Shaping a nanobody against a Sphingopyxis DUF1971 protein

The site on this DUF1971 domain-containing protein from Sphingopyxis poses a mixed chemical problem. Aromatic and aliphatic side chains lie among charged ones, on a surface assembled from strands, loops and helical turns. A binder has to cover the nonpolar parts while compensating any polar group that it takes away from water.

Target sequence: MLIADRGPPLPTGAAAYRQIGPFAAAEIPAGLLREHRLKPGAWGLLHVVTGAIRFRWDDASGGARRIAAGDTMLIPPGVPHHLEPEGPVTITIEFRALTASA

Starting nanobody: QVQLQESGGGLVQPGGSLRLSCAASGFTYDYPFMSWVRQAPGEGREWVSDIMRSNGYTFYADSVKGRFTIARDNVKNTLYLLMDSLKSDDTAVYYCARAKGFDSLPDDEDDHWGQGTQVTVSS

Predicted starting complex, target first:
Amino acid sequence: MLIADRGPPLPTGAAAYRQIGPFAAAEIPAGLLREHRLKPGAWGLLHVVTGAIRFRWDDASGGARRIAAGDTMLIPPGVPHHLEPEGPVTITIEFRALTASA
Amino acid sequence: QVQLQESGGGLVQPGGSLRLSCAASGFTYDYPFMSWVRQAPGEGREWVSDIMRSNGYTFYADSVKGRFTIARDNVKNTLYLLMDSLKSDDTAVYYCARAKGFDSLPDDEDDHWGQGTQVTVSS
Repeated sequence: MLIADRGPPLPTGAAAYRQIGPFAAAEIPAGLLREHRLKPGAWGLLHVVTGAIRFRWDDASGGARRIAAGDTMLIPPGVPHHLEPEGPVTITIEFRALTASA
Repeated sequence: QVQLQESGGGLVQPGGSLRLSCAASGFTYDYPFMSWVRQAPGEGREWVSDIMRSNGYTFYADSVKGRFTIARDNVKNTLYLLMDSLKSDDTAVYYCARAKGFDSLPDDEDDHWGQGTQVTVSS
């Protein structure tokens, strides 16, 4: 299930330009566990393959969501966030942009 | 200051193999991985493969998965791309890059780039 807590939505025609993972909980890069944000024009699709992970928004509205196997979190450009592993999990991350194939 | 220089390109027949090298110097702590990116004639740049600095994990574009292998020699500070089962669609200038972020674009002006090496696959 695609979870879209923040906009803007993924643009029609945005193409995958990089995929990273799979990462087990202990393998998740530390930079993803601290507050960070994506570049202008870049969207992320966080896929939970097995287990679950907590996704936390670090913007003014805040909030957190537990994301389980089969779910995908949409990460729009410029919105601060981080991941909080709370048990066994495997994730992948796909990045998309409109300019990837120009 | 980061300097990257690719080599090993050339002309090869379909089904052939090549190994590209990227001599690298001046690495800083800020990069999560090194990458290969290619640009075919008249096209934009396309990400090919990454290798993570921290753990050596590798990622590949679907178009090259199973045919290309990225590798790193940390003693020689050299990045390699082993290309097997080459097809005409693999014809491109191949660039190595030091990517500053996991979300770095294939043409990201904030990354460090080599000058490129030409690979031509034709009968």

Structures and outcomes here are computed rather than measured, with each effect drawn from a comparison of predicted interfaces. Numbering runs sequentially along each chain and follows no antibody scheme.

At the start, the nanobody's CDR2 lies against target Ile20, Phe23, Glu27 and Pro29, and its Asp50 pairs with target Arg18. CDR3 reaches target Tyr17, Leu32, Lys39 and Phe95. This design serves as the current lead until a candidate improves on it.

1. Introducing methionine in place of Asp103 is predicted to lower binding sharply. In CDR3, the aspartate rests against target Leu38, Lys39 and Phe95, hydrogen-bonds to the Lys39 backbone, and uses its own backbone to bond to target Tyr17. The candidate cannot be placed reliably on the target, so a poor fit for the longer, uncharged side chain is only an inference.

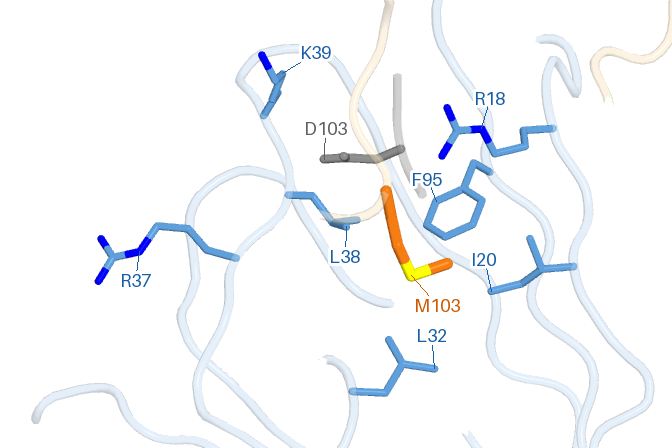
Methionine in place of Asp103 near target Leu38, Lys39 and Phe95, with the old side chain gray, the new one orange and target residues blue. Dashes in these pictures mark polar contacts in a single prediction; the text follows the consensus of the predictions, so the two can differ.

2. Valine in place of Leu105 is classed as affinity-reducing in the prediction. Either residue at this CDR3 position touches target Tyr17, so the contacts do not explain the loss. The shorter, beta-branched valine may cover the ring less well.

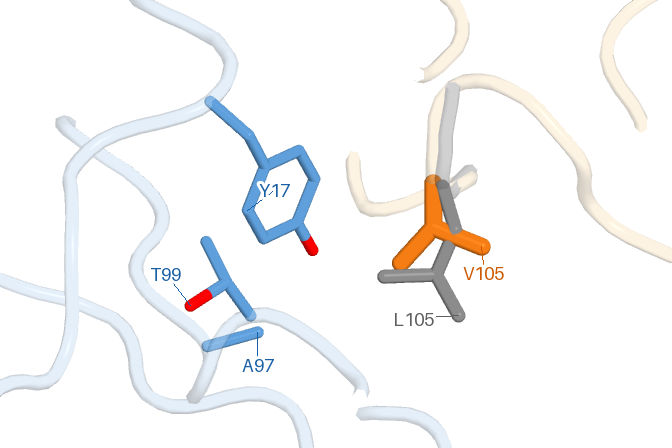
Valine in place of Leu105, near target Tyr17 and Ala97.

3. In the modelled complex, the candidate with phenylalanine in place of Asp103 and valine in place of Ser104 binds far less favorably than the current lead. The original CDR3 pair hydrogen-bonds to target Tyr17, Arg18 and Lys39. With both side chains nonpolar, no dependable binding arrangement emerges, and their separate effects are unknown.

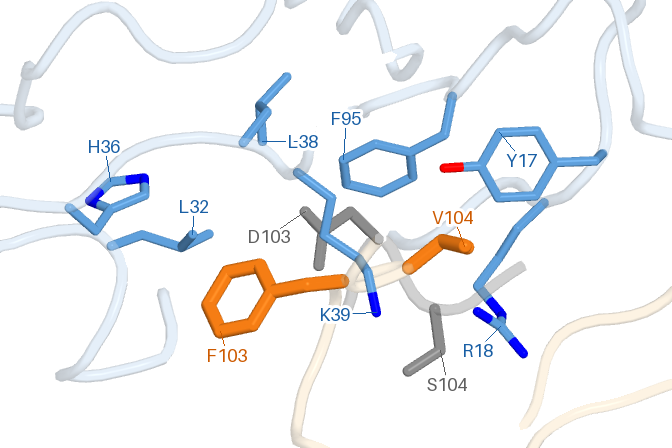
Phenylalanine in place of Asp103 and valine in place of Ser104, overlaid on the lead's pose near target Tyr17, Arg18 and Lys39.

4. Putting aspartate in place of Phe33, threonine in place of Ser35 and glutamine in place of Phe59 greatly hurts predicted binding. In CDR1, Phe33 lies against target Arg18, which Ser35 only grazes, while Phe59 in CDR2 covers target Ile20, Gly21 and Phe23. Removing both rings plausibly costs packing, but the new complex is too uncertain to tell.

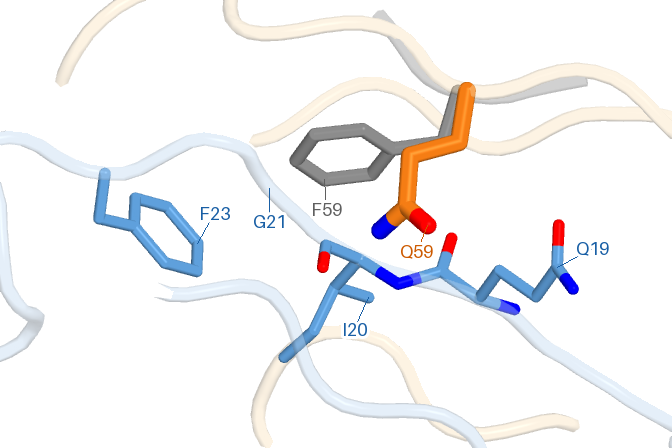
Glutamine in place of Phe59, overlaid on the lead's pose near target Ile20, Gly21 and Phe23.

5. Introducing leucine in place of Phe59, lysine in place of Asp103 and asparagine in place of Asp110 is expected to lower binding steeply. Both CDR3 aspartates contact target Lys39, Asp110 through a salt bridge. Neutralizing one and reversing the other could make the loop unwelcoming to that lysine, although there is no trustworthy pose to confirm it.

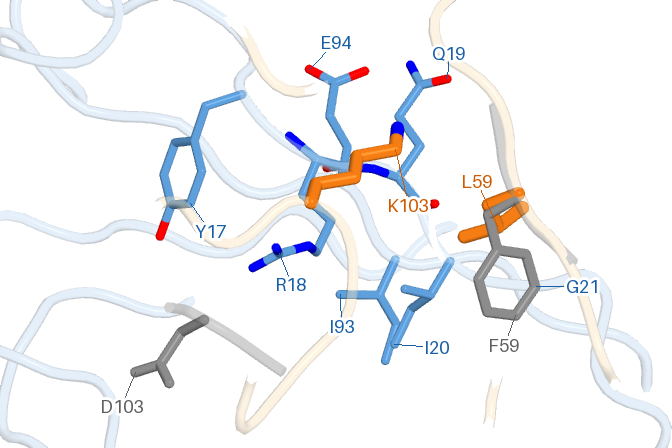
Lysine in place of Asp103 and leucine in place of Phe59, overlaid on the lead's pose near target Tyr17, Arg18 and Ile20.

6. Histidine in place of Gly101 with proline in place of Glu109 is predicted to be affinity-enhancing. The glycine only brushes target Arg18, whereas the histidine packs against target Lys39. Position 109 has no lasting target contact before or after, though proline might stiffen CDR3. Binder Phe33 gains target Ile20, and binder Phe102 loses its backbone bond to target Arg18. Neither substitution can take sole credit, and both enter the current lead.

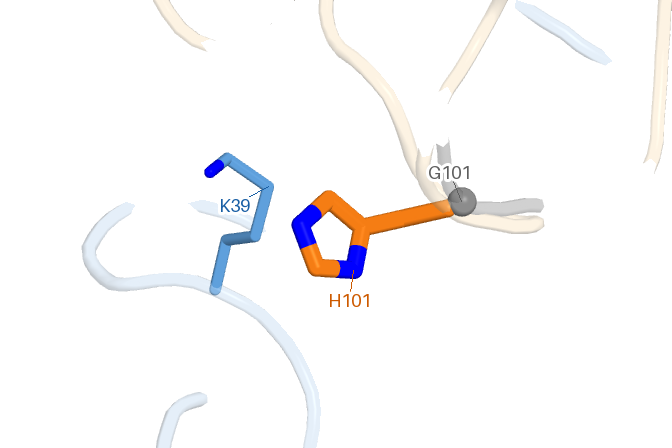
Histidine in place of Gly101, beside target Lys39.

7. The candidate with tyrosine in place of Phe59 is computed to bind far less favorably than the current lead. The ring leaves target Ile20, Gly21 and Phe23 for Gln19, and binder Tyr57 stops packing against target Glu27. Tyrosine adds only a hydroxyl, which suggests that this patch has no room or no partner for it.

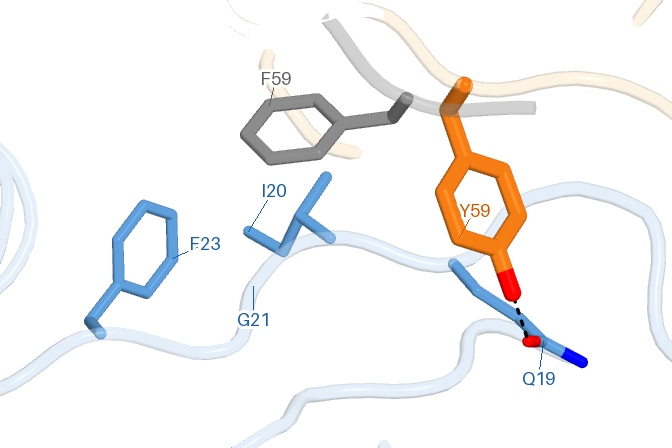
Tyrosine in place of Phe59, near target Gln19, Ile20, Gly21 and Phe23.

8. Together, lysine in place of Tyr57, isoleucine in place of Ala99 and arginine in place of Leu105 help predicted binding. In CDR2, the lysine exchanges tyrosine's hydrogen bond to target Glu27 for a salt bridge and also bonds to the target Pro22 backbone. In CDR3, residue 99 still skims target Arg18, and residue 105 stays against target Tyr17. Framework Trp47 gains a bond to the Tyr17 backbone, while binder Phe59, Ser104 and Pro106 give up some contact. The charge pair is a plausible but unisolated cause, and all three substitutions are carried forward.

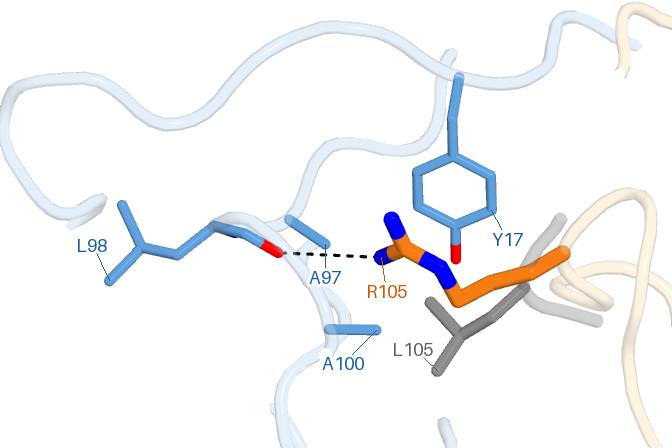
Arginine in place of Leu105, near target Tyr17, Ala97 and Leu98.

9. Introducing tyrosine in place of His101 and lysine in place of Phe102 is predicted to lower binding greatly. The tyrosine keeps contact with target Lys39. Phe102 sits among target Ile20, Pro29, Gly31, Leu32 and Phe95, and its replacement loses Pro29 and Gly31 while bonding to target His36. Both new residues make backbone bonds to target Arg18, but the cost of putting a charge in nonpolar surroundings may outweigh these.

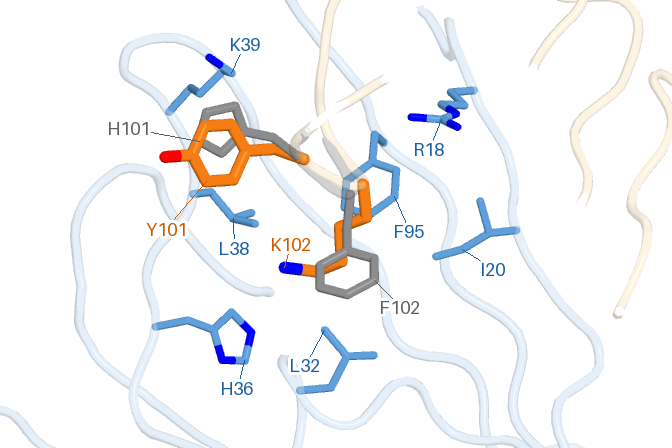
Lysine in place of Phe102 and tyrosine in place of His101, near target Leu32, His36, Lys39 and Phe95.

10. Aspartate in place of Lys57 with tyrosine in place of Asp103 is computed to be strongly affinity-reducing. The salt bridge to target Glu27 gives way to neighboring negative charges, which presumably repel. The tyrosine retains much of Asp103's contact, but its bond to the target backbone shifts from Lys39 to Arg37, and binder His101 loses its packing against Lys39. Either substitution could be responsible.

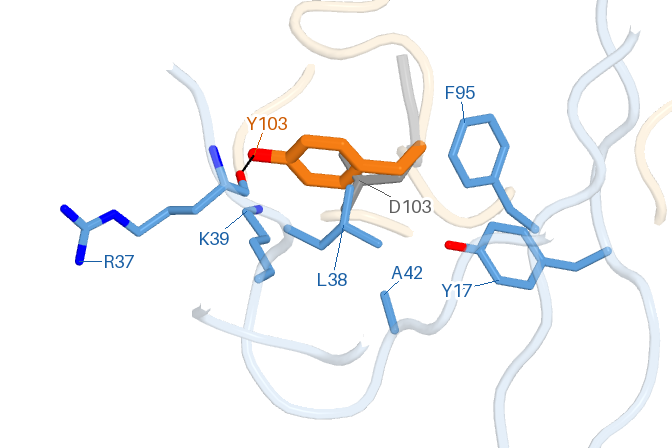
Tyrosine in place of Asp103, near target Arg37, Leu38, Lys39 and Phe95.

11. In the modelled complex, the candidate with glycine in place of Asp103 binds less favorably than the current lead. The backbone bond to target Tyr17 survives, but contacts with target Leu38, Lys39 and Phe95 vanish. The aspartate side chain therefore appears useful, though removing it seems less disruptive than installing methionine in the starting design.

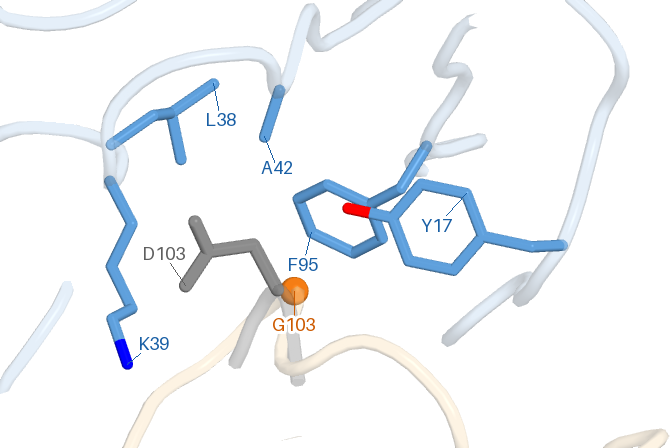
Glycine in place of Asp103, near target Tyr17, Leu38, Lys39 and Phe95.

12. The combination of leucine in place of Met52, serine in place of His101 and proline in place of Arg105 badly hurts predicted binding. Leucine still meets target Phe23 and Pro29, and proline still meets target Tyr17. Serine, however, hardly reaches target Lys39, which also loses its salt bridge to binder Asp110. A looser hold on that lysine may outweigh the contacts regained by binder Phe59, Ser104 and Pro106.

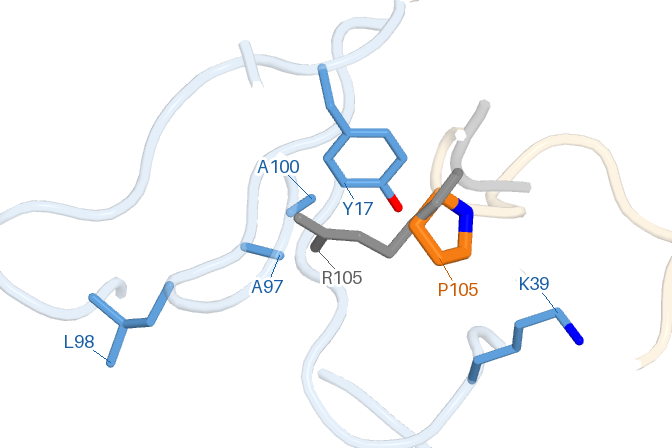
Proline in place of Arg105, near target Tyr17, Lys39 and Leu98.

13. Introducing glutamate in place of Asp50, leucine in place of Phe102 and tyrosine in place of Arg105 is expected to leave binding about the same. Glutamate preserves the salt bridge to target Arg18. Leucine keeps target Ile20, Pro29 and Leu32, loses Gly31 and Phe95, and adds a backbone bond to Arg18. Tyrosine touches both target Tyr17 and Lys39. Conserved chemistry or offsetting effects could explain the tie, and the current lead stays.

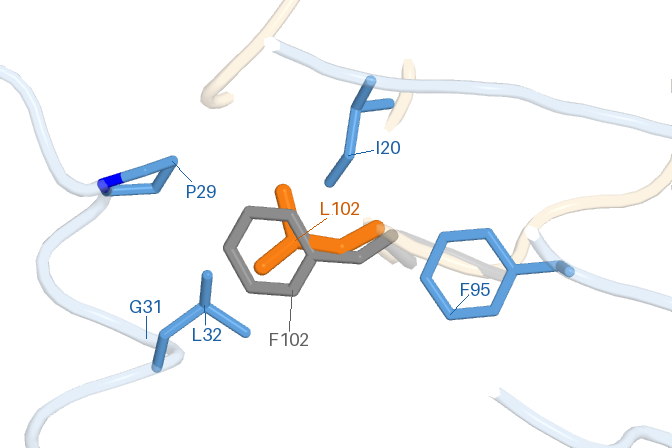
Leucine in place of Phe102, near target Ile20, Pro29, Leu32 and Phe95.

14. Phenylalanine in place of Asp50 with glutamate in place of Asp110 is classed as strongly affinity-reducing in the prediction. The glutamate maintains the bridge to target Lys39. The phenylalanine lies against target Arg18 but cannot balance its charge, which makes that lost salt bridge the likelier cause.

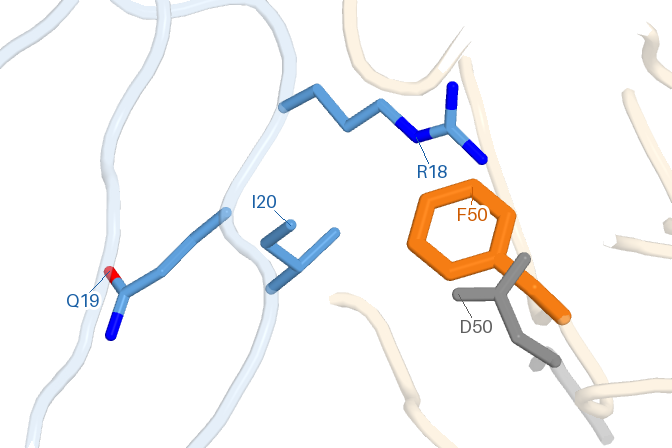
Phenylalanine in place of Asp50, near target Arg18, Gln19 and Ile20.

15. The candidate with glutamine in place of Met34 is predicted to bind more favorably than the current lead. Neither residue at this CDR1 position makes sustained contact with the target, so the contacts offer no explanation and the effect may be indirect. The glutamine is carried forward.

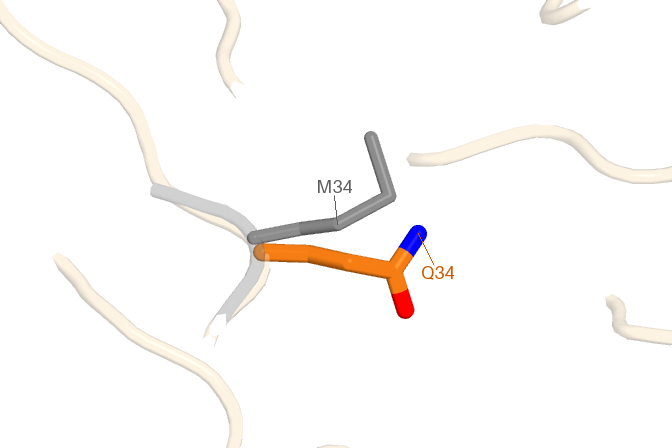
Glutamine in place of Met34, with no target residue close enough to draw.

16. Together, glutamine in place of Asp50, tyrosine in place of Met52 and isoleucine in place of Phe102 severely hurt predicted binding. The salt bridge to target Arg18 becomes a hydrogen bond. Tyrosine gives up target Phe23 while bonding to the target Ala30 backbone, and isoleucine misses target Pro29 and Gly31. New hydrogen bonds apparently fail to repay the lost charge pairing and packing.

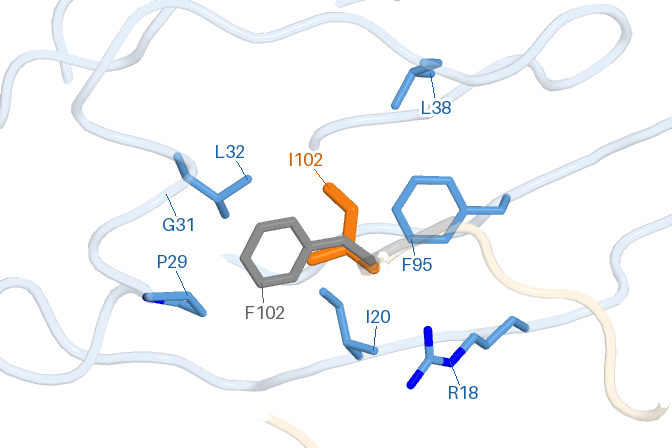
Isoleucine in place of Phe102, near target Ile20, Pro29, Leu32 and Phe95.

17. Introducing phenylalanine in place of Lys57, threonine in place of Ser104 and serine in place of Asp107 is predicted to lower binding sharply. The ring touches target Glu27 but supplies neither the salt bridge nor the bond to target Pro22, probably the main cost. In CDR3, threonine settles against target Arg18, and position 107 remains without a regular partner.

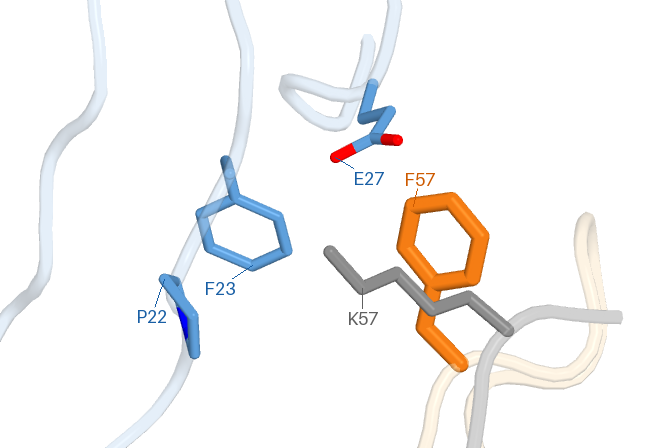
Phenylalanine in place of Lys57, near target Pro22, Phe23 and Glu27.

18. Arginine in place of Ser35 with phenylalanine in place of His101 is computed to be strongly affinity-reducing. The phenylalanine retains packing against target Lys39. The arginine brings a bulky positive group close to target Arg18, and binder Trp47 loses its contacts with target Tyr17 and Arg18. Repulsion and crowding are reasonable suspects.

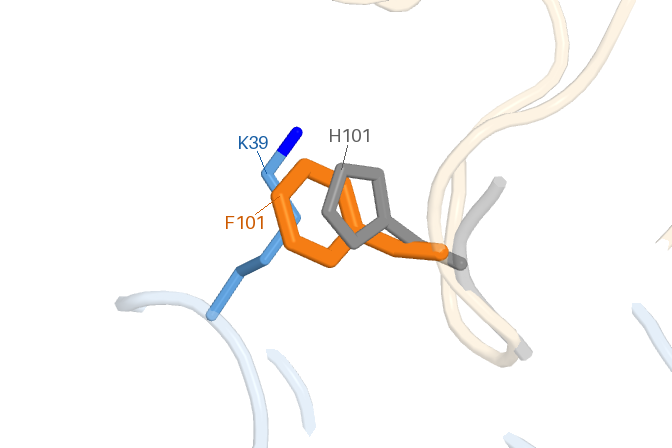
Phenylalanine in place of His101, beside target Lys39.

The best design overall is candidate 15, which is predicted to bind far better than the starting nanobody. It carries the substitutions to Gln34, Lys57, Ile99, His101, Arg105 and Pro109.

Final sequence: QVQLQESGGGLVQPGGSLRLSCAASGFTYDYPFQSWVRQAPGEGREWVSDIMRSNGKTFYADSVKGRFTIARDNVKNTLYLLMDSLKSDDTAVYYCARIKHFDSRPDDPDDHWGQGTQVTVSS

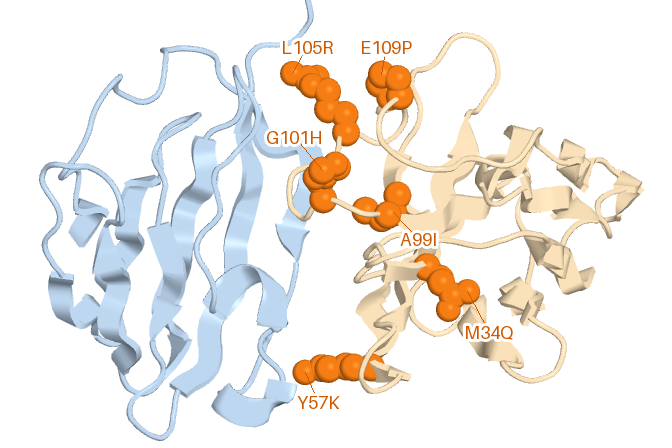
The whole final complex, with the target pale blue, the binder pale orange and side chains that differ from the start as orange spheres.

The predictions favor a binder that answers each charge at this site. That means an acid at position 50 for target Arg18, lysine at 57 for target Glu27, and acids at 108 and 110 for target Lys39, with binder His101 packed alongside. At binder position 103, aspartate is preferred to both methionine and glycine, the replacements tested alone.

For packing, they favor binder Phe33 against target Ile20, Trp47 against target Arg18, and Met52 and Phe59 around target Phe23. Position 102 suits a hydrophobic residue facing target Pro29 and Leu32, with leucine tolerated for phenylalanine in one combination. Position 105 appears to suit a large side chain over target Tyr17, and the final design's arginine also bonds to the target Leu98 backbone. Binder Gln34 is favored for reasons the interface does not reveal.

The predictions disfavor a hydroxyl on the ring at 59. On the less direct evidence of combined substitutions, they also disfavor like charges beside target Arg18 or Glu27, a positive charge at 102, and trading a salt bridge for a neutral contact.